Researcher: A single tryptophan, the only one in the target, sits in a helix at the binding site of this bacterial TPM domain-containing protein.

The target sequence is MAKDAFTEEEKKQIVNAIKEAEKNTSGEIQVHLENHCKEDVMDHAAHIFKTLKMHKTELRNGVLFYMAIKDHKFAILGDAGINNKVPEHFWDDIKEHMLSHFKNGDLTAGLSEGIKMAGEQLASHFPYQKDDENELPDEISFGKN

The starting minibinder, 63 residues long, is VTPEEIEDLEDFVLLAELPPLAYIDWARDLSKEEIAEKVRAFHERRRARAEEARRILRRVRRQ

Predicted structure:
Amino acid sequence: MAKDAFTEEEKKQIVNAIKEAEKNTSGEIQVHLENHCKEDVMDHAAHIFKTLKMHKTELRNGVLFYMAIKDHKFAILGDAGINNKVPEHFWDDIKEHMLSHFKNGDLTAGLSEGIKMAGEQLASHFPYQKDDENELPDEISFGKN
Amino acid sequence: VTPEEIEDLEDFVLLAELPPLAYIDWARDLSKEEIAEKVRAFHERRRARAEEARRILRRVRRQ
């Protein structure tokens, strides 16, 4: 089970990174972790995005961090509210930073730092507002494989 | 066609332009060209599904 790939302290670190990122931006961040993806990882991540109802936010501002841990594959998907407003190459520095950690076996650090960087960089385009509702859960979603 | 199936079709249409913001395979050193081709192929598959979903929805709604 993917939830056994991380200690309780590591899971807490990732959840805290989500909460910290969402303090800076109106973007709604979720993490989905599983061990294996038997299909194209981007297709499967899009399926997870739909299953978690991340497209149902009022601002179309969901951002999914998806990882197939044992397949060594990762994707970030953003809804139309995000994609239409961020410049080309916006995610390049975030991606490169996360990749460096993943190659060293530091999955928790890579996820936590990438999420925090995303929150900080999204803030300039989607600043947090006090009356924003948190429409998506902050808890990690785990697949069953 | 059930209400759940109609909702799924509508969702596929909404998600047709949901490009990946990043893709990483940390067991391989994929070139920028390889990543771009994977992203392009993904978009093509999503557009094709969305077009099929629109076609089905138009047919169902006319009946």

How do they fit together?

Modeller: All structures and all shifts in binding here are computed, and none has been checked by measurement. A binder strand pairs with the target's Phe74 and Ile76, reaching Trp91, and the loop after it lies near Phe102. The binder's first helix faces the target's Lys50, His55 and Lys56, and its second covers Met42.

Researcher: What does the first trial show, with glycine in place of Asp25 in the binder's strand?

Modeller: Predicted affinity falls. Aspartate forms a salt bridge with the target's Lys73, whereas the variant has no reliable pose. Losing the charge or loosening the strand could be responsible.

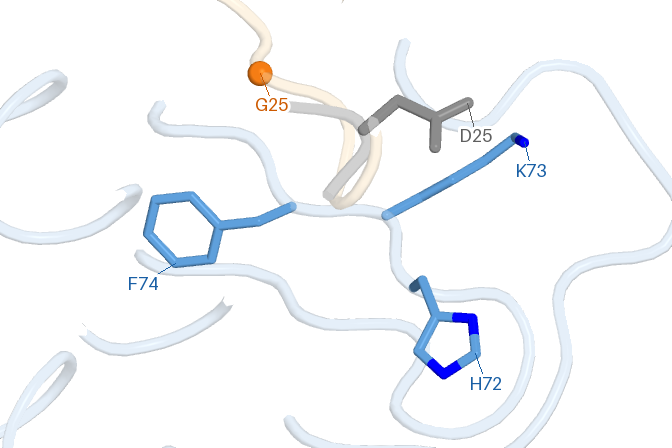
Glycine in place of Asp25, overlaid on the earlier pose near the target's Lys73, with the old side chain gray, the new residue orange and target residues blue. The close-ups each come from a single predicted structure, whose polar contacts are dashed; some don't hold up in repeat predictions, and the text doesn't count them.

Researcher: And leucine in place of Phe42, in the binder's second helix?

Modeller: Predicted affinity drops. The ring covers the target's Met42, Asp43 and Ala46, while leucine meets Asp40 and Met42. It probably fills this patch less well.

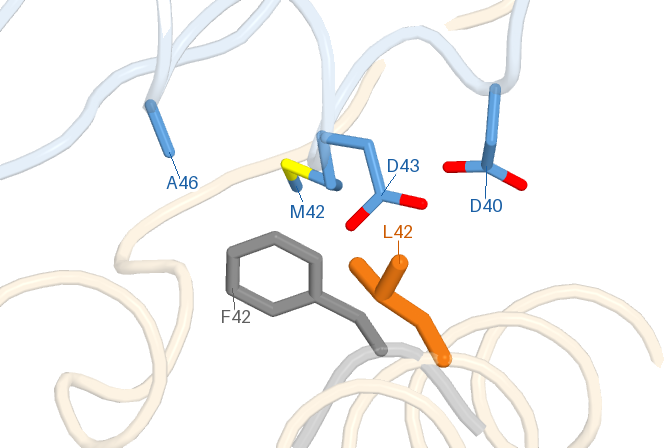
Leucine in place of Phe42, with the target's Asp40, Met42, Asp43 and Ala46.

Researcher: What about glutamine in place of the first helix's Asp11, with leucine in place of the strand's Tyr23?

Modeller: Together they lower predicted affinity. Glutamine gives up a hydrogen bond to the target's His55 and a salt bridge to Lys56, and two neighbouring salt bridges also go. Leucine keeps the target's Met42 but loses Val41. Either change could be the cause.

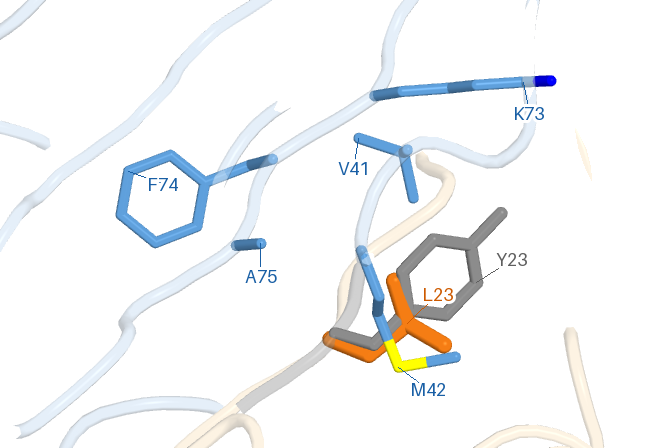
Leucine in place of Tyr23, near the target's Val41 and Met42.

Researcher: Suppose we have glutamine in place of both the loop's Trp26 and the second helix's Arg45?

Modeller: Predicted affinity falls sharply, and no dependable pose emerges. Tryptophan originally nestles among the target's Met67, His72, Lys73, Phe102 and Leu107, and arginine pairs with Asp40 and Asp43. A large nonpolar surface and a charge disappear together, so their effects cannot be separated.

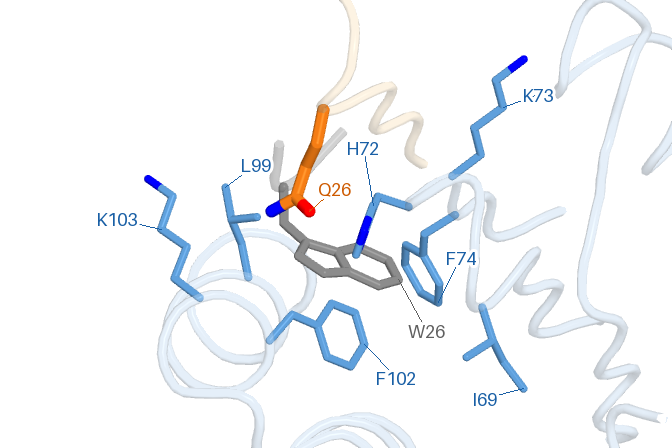
Glutamine in place of Trp26, near the target's His72, Lys73 and Phe102.

Researcher: How does glutamine in place of His43, in the binder's second helix, fare?

Modeller: Predicted affinity rises, and this becomes the best design so far. Neither residue touches the target consistently. The binder's Leu14 gains contact with the target's His55, but any benefit appears indirect, and the contacts leave it unexplained.

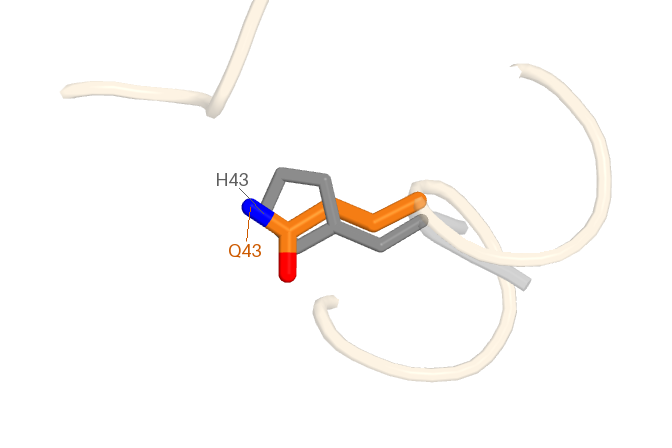
Glutamine in place of His43, with no target residue close enough to draw.

Researcher: On that design, what does methionine in place of Trp26 do?

Modeller: It reduces predicted affinity. The backbone hydrogen bond to the target's His72 survives, as does packing against Phe102, and Leu99 is added. However, Met67, Lys73, Lys103 and Leu107 are lost, suggesting that this pocket suits a broad ring better than a slender chain.

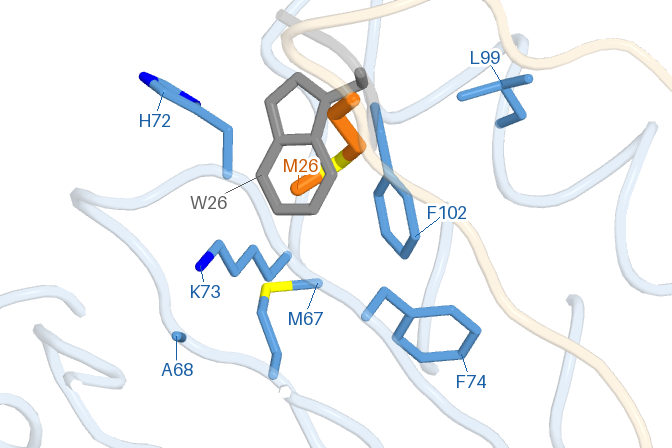
Methionine in place of Trp26, among the target's Met67, His72, Leu99 and Phe102.

Researcher: And methionine in place of the binder's Phe42?

Modeller: Here predicted affinity declines. Like leucine, it meets the target's Asp40 and Met42 but stops packing against Asp43 and Ala46. Both results point to a preference for the aromatic ring.

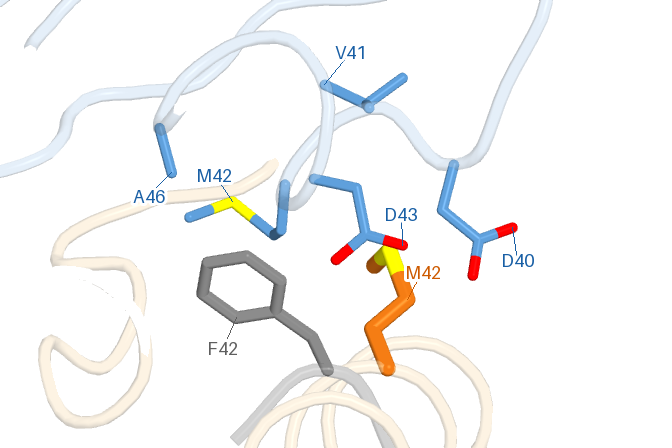
Methionine in place of Phe42, beside the target's Asp40, Met42, Asp43 and Ala46.

Researcher: What happens with lysine in place of Pro20, in the binder's strand?

Modeller: Predicted affinity goes down. Proline rests against the target's Met42 and Leu77, while lysine only grazes residues such as Glu88 and Trp91. Next door, the binder's Leu21 loses its backbone bond to the target's Ile76, so the long, charged chain may disturb strand pairing.

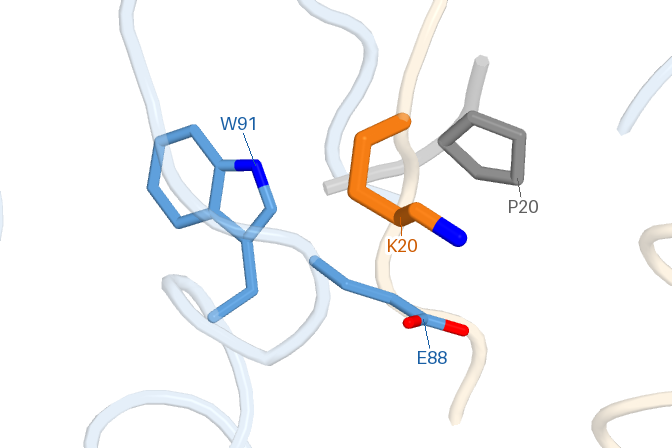
Lysine in place of Pro20, with the old binder overlaid on the new pose, near the target's Glu88 and Trp91.

Researcher: What about phenylalanine in place of Leu14, in the binder's first helix?

Modeller: The fall in predicted affinity is large. Leucine touches the target's His55 and Arg60, and its backbone hydrogen-bonds to Arg60. Phenylalanine retains only the packing against Arg60, perhaps because its rigid ring fits poorly there.

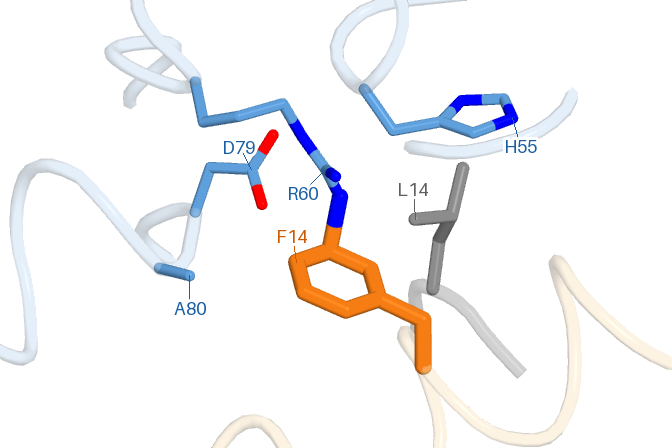
Phenylalanine in place of Leu14, near the target's His55 and Arg60.

Researcher: And leucine in place of the binder's Asp25?

Modeller: Predicted affinity falls steeply. Both residues lie against the target's Lys73, so that contact alone does not explain it. As with glycine, losing a negative charge beside the lysine is a plausible cost, although the best design so far shows no salt bridge there.

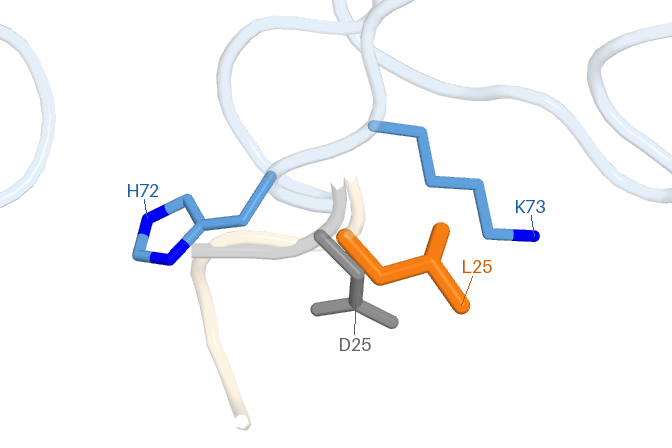
Leucine in place of Asp25, beside the target's His72 and Lys73.

Researcher: Take leucine in place of the first helix's Phe12, with isoleucine in place of the strand's Leu21. What follows?

Modeller: Predicted affinity holds about level, and neither change is kept. Position 12 loses touch with the target's Lys50. Isoleucine preserves the backbone bond to Ile76 and the packing against Ile76, Leu77, Gly78 and Trp91, as might be expected of a similar nonpolar chain.

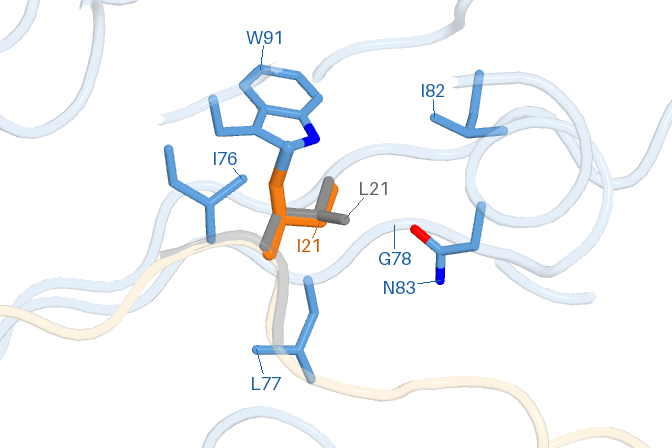
Isoleucine in place of Leu21, with the target's Ile76, Leu77, Gly78 and Trp91.

Researcher: In the binder's loop, what about aspartate in place of Ala27 and proline in place of Asp29?

Modeller: The pair raises predicted affinity, and both join the best design so far. Aspartate adds a hydrogen bond to the target's His72, which alanine merely touches. The binder's Trp26 also gains one to His72, and its Lys32 pairs with the target's Asp92. Position 29 only brushes the target's Lys103 either way, though proline may stiffen the loop. Neither change can be credited alone.

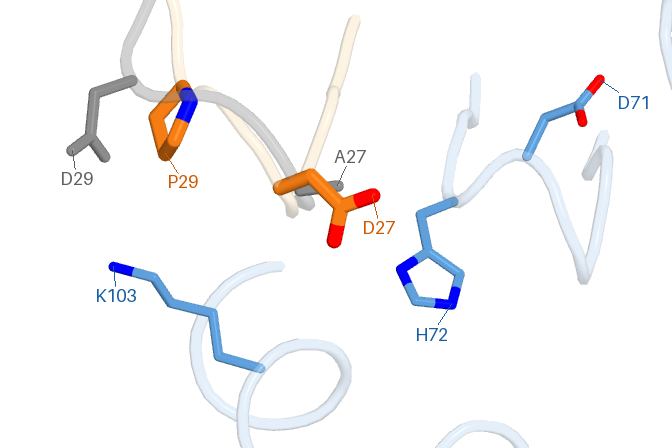
Aspartate in place of Ala27 and proline in place of Asp29, near the target's Asp71, His72 and Lys103.

Researcher: Back in the strand, how do phenylalanine in place of Tyr23 and asparagine in place of Asp25 fare?

Modeller: Predicted affinity is lower. Phenylalanine keeps tyrosine's contacts with the target's Val41 and Met42, but asparagine only skims Lys73, against which aspartate packs. That fits a preference for negative charge at 25, though the missing tyrosine hydroxyl could also matter.

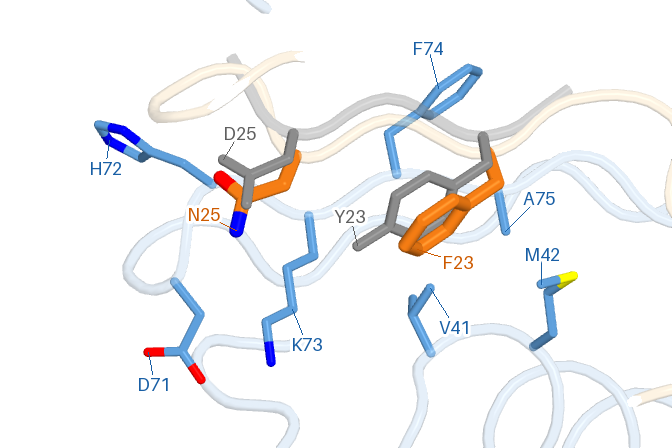
Phenylalanine in place of Tyr23 and asparagine in place of Asp25, near the target's Val41, Met42 and Lys73.

Researcher: And lysine in place of Pro19, where the binder's strand begins?

Modeller: Predicted affinity climbs, so lysine is carried forward. Both residues make a backbone bond to the target's Gly78 and touch Asn83. The binder's Glu17 gains a salt bridge to the target's Arg60, but that also appears in the trial with isoleucine at 21, without benefit, so the cause is uncertain.

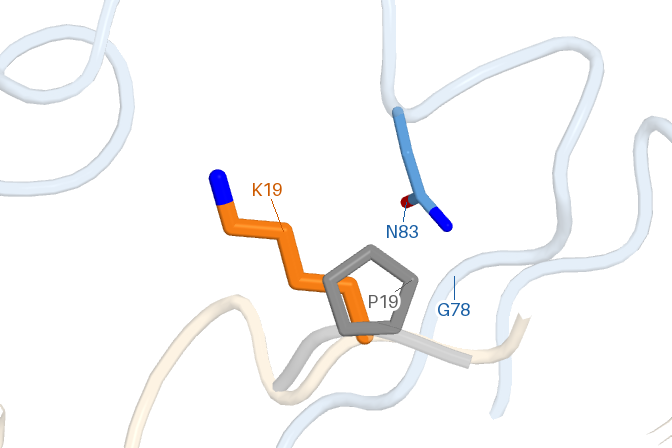
Lysine in place of Pro19, beside the target's Gly78 and Asn83.

Researcher: What does tryptophan in place of the binder's Phe12 do?

Modeller: It leaves predicted affinity essentially unchanged, and phenylalanine stays. Either ring leans on the target's Lys50, and the larger one finds no new partner.

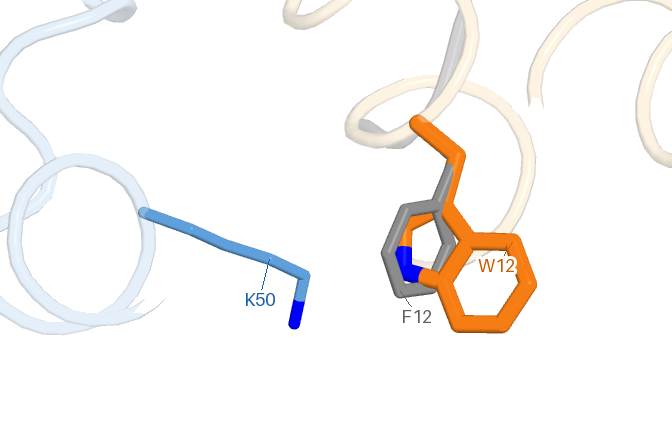
Tryptophan in place of Phe12, beside the target's Lys50.

Researcher: How about asparagine in place of Asp11, with glutamine in place of Leu18 in the loop before the strand?

Modeller: Predicted affinity drops heavily. Asparagine keeps the hydrogen bond to the target's His55 but loses the Lys56 salt bridge and the Lys50 contact. Glutamine trades the target's Ala46 for Leu77 and sets a polar group against Phe49. Both changes plausibly cost something, in unknown shares.

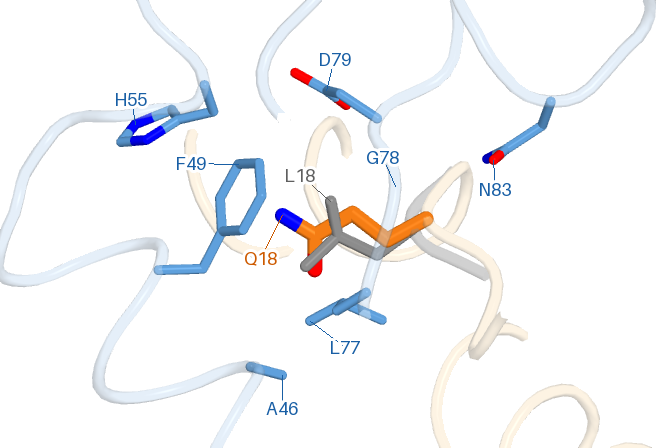
Glutamine in place of Leu18, near the target's Ala46, Phe49, Leu77 and Asp79.

Researcher: And valine in place of the binder's Pro20?

Modeller: There is no clear shift in predicted affinity, so proline remains. Valine keeps contact with the target's Met42 and adds Leu77. Given the lysine result, compact nonpolar residues seem to suit this spot.

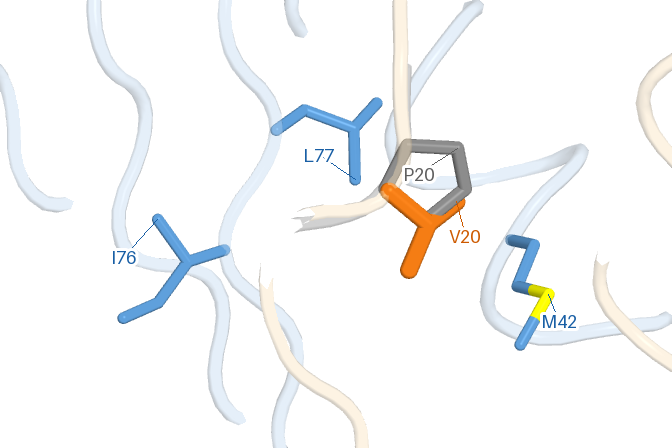
Valine in place of Pro20, with the target's Met42, Ile76 and Leu77.

Researcher: What about leucine in place of the binder's Asp27?

Modeller: Predicted affinity stays about the same, and aspartate is retained. Leucine still lies against the target's His72, but the hydrogen bonds gained earlier at binder positions 26 and 27 disappear. They therefore seem dispensable.

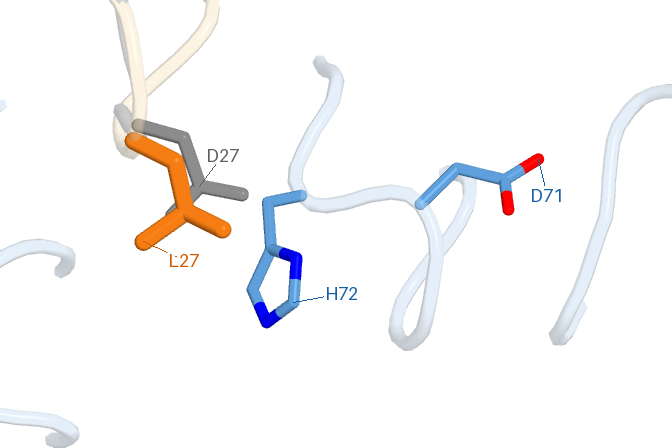
Leucine in place of Asp27, beside the target's Asp71 and His72.

Researcher: Which design is best overall?

Modeller: The one carrying Lys19, Asp27, Pro29 and Gln43. Its predicted affinity is far above that of the start, and its interface is modelled with confidence.

Its sequence is VTPEEIEDLEDFVLLAELKPLAYIDWDRPLSKEEIAEKVRAFQERRRARAEEARRILRRVRRQ

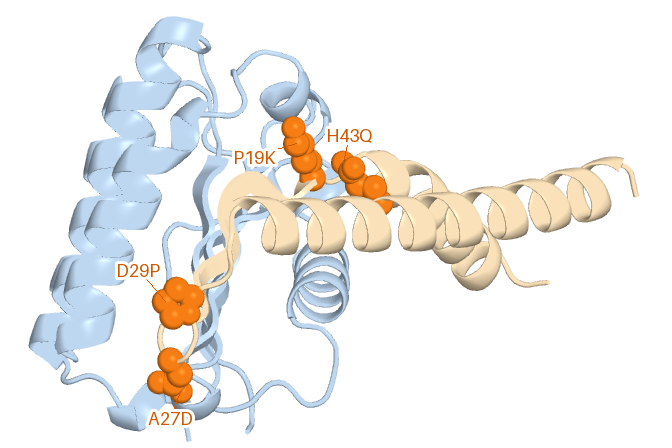
The final complex, with the target pale blue, the binder pale orange and side chains that differ from the start as orange spheres.

Researcher: So what does this target want from a binder?

Modeller: The predictions favor a strand paired with the target's Phe74, Ile76 and Gly78. On the binder, they favor a compact nonpolar residue at 20, leucine or isoleucine at 21 against the target's Trp91, and aspartate at 25 beside its Lys73. Tryptophan at 26 suits the pocket by the target's Phe102, phenylalanine at 42 the patch around its Met42, and leucine at 14 the space by its His55 and Arg60. Aspartate at 11, leucine at 18, tyrosine at 23 and arginine at 45 look worth keeping, though the evidence comes only from paired changes. Binder positions 12 and 27 appear tolerant. The predictions argue against shrinking the rings at 26 and 42, removing the charge at 25, or putting phenylalanine at 14 or lysine at 20.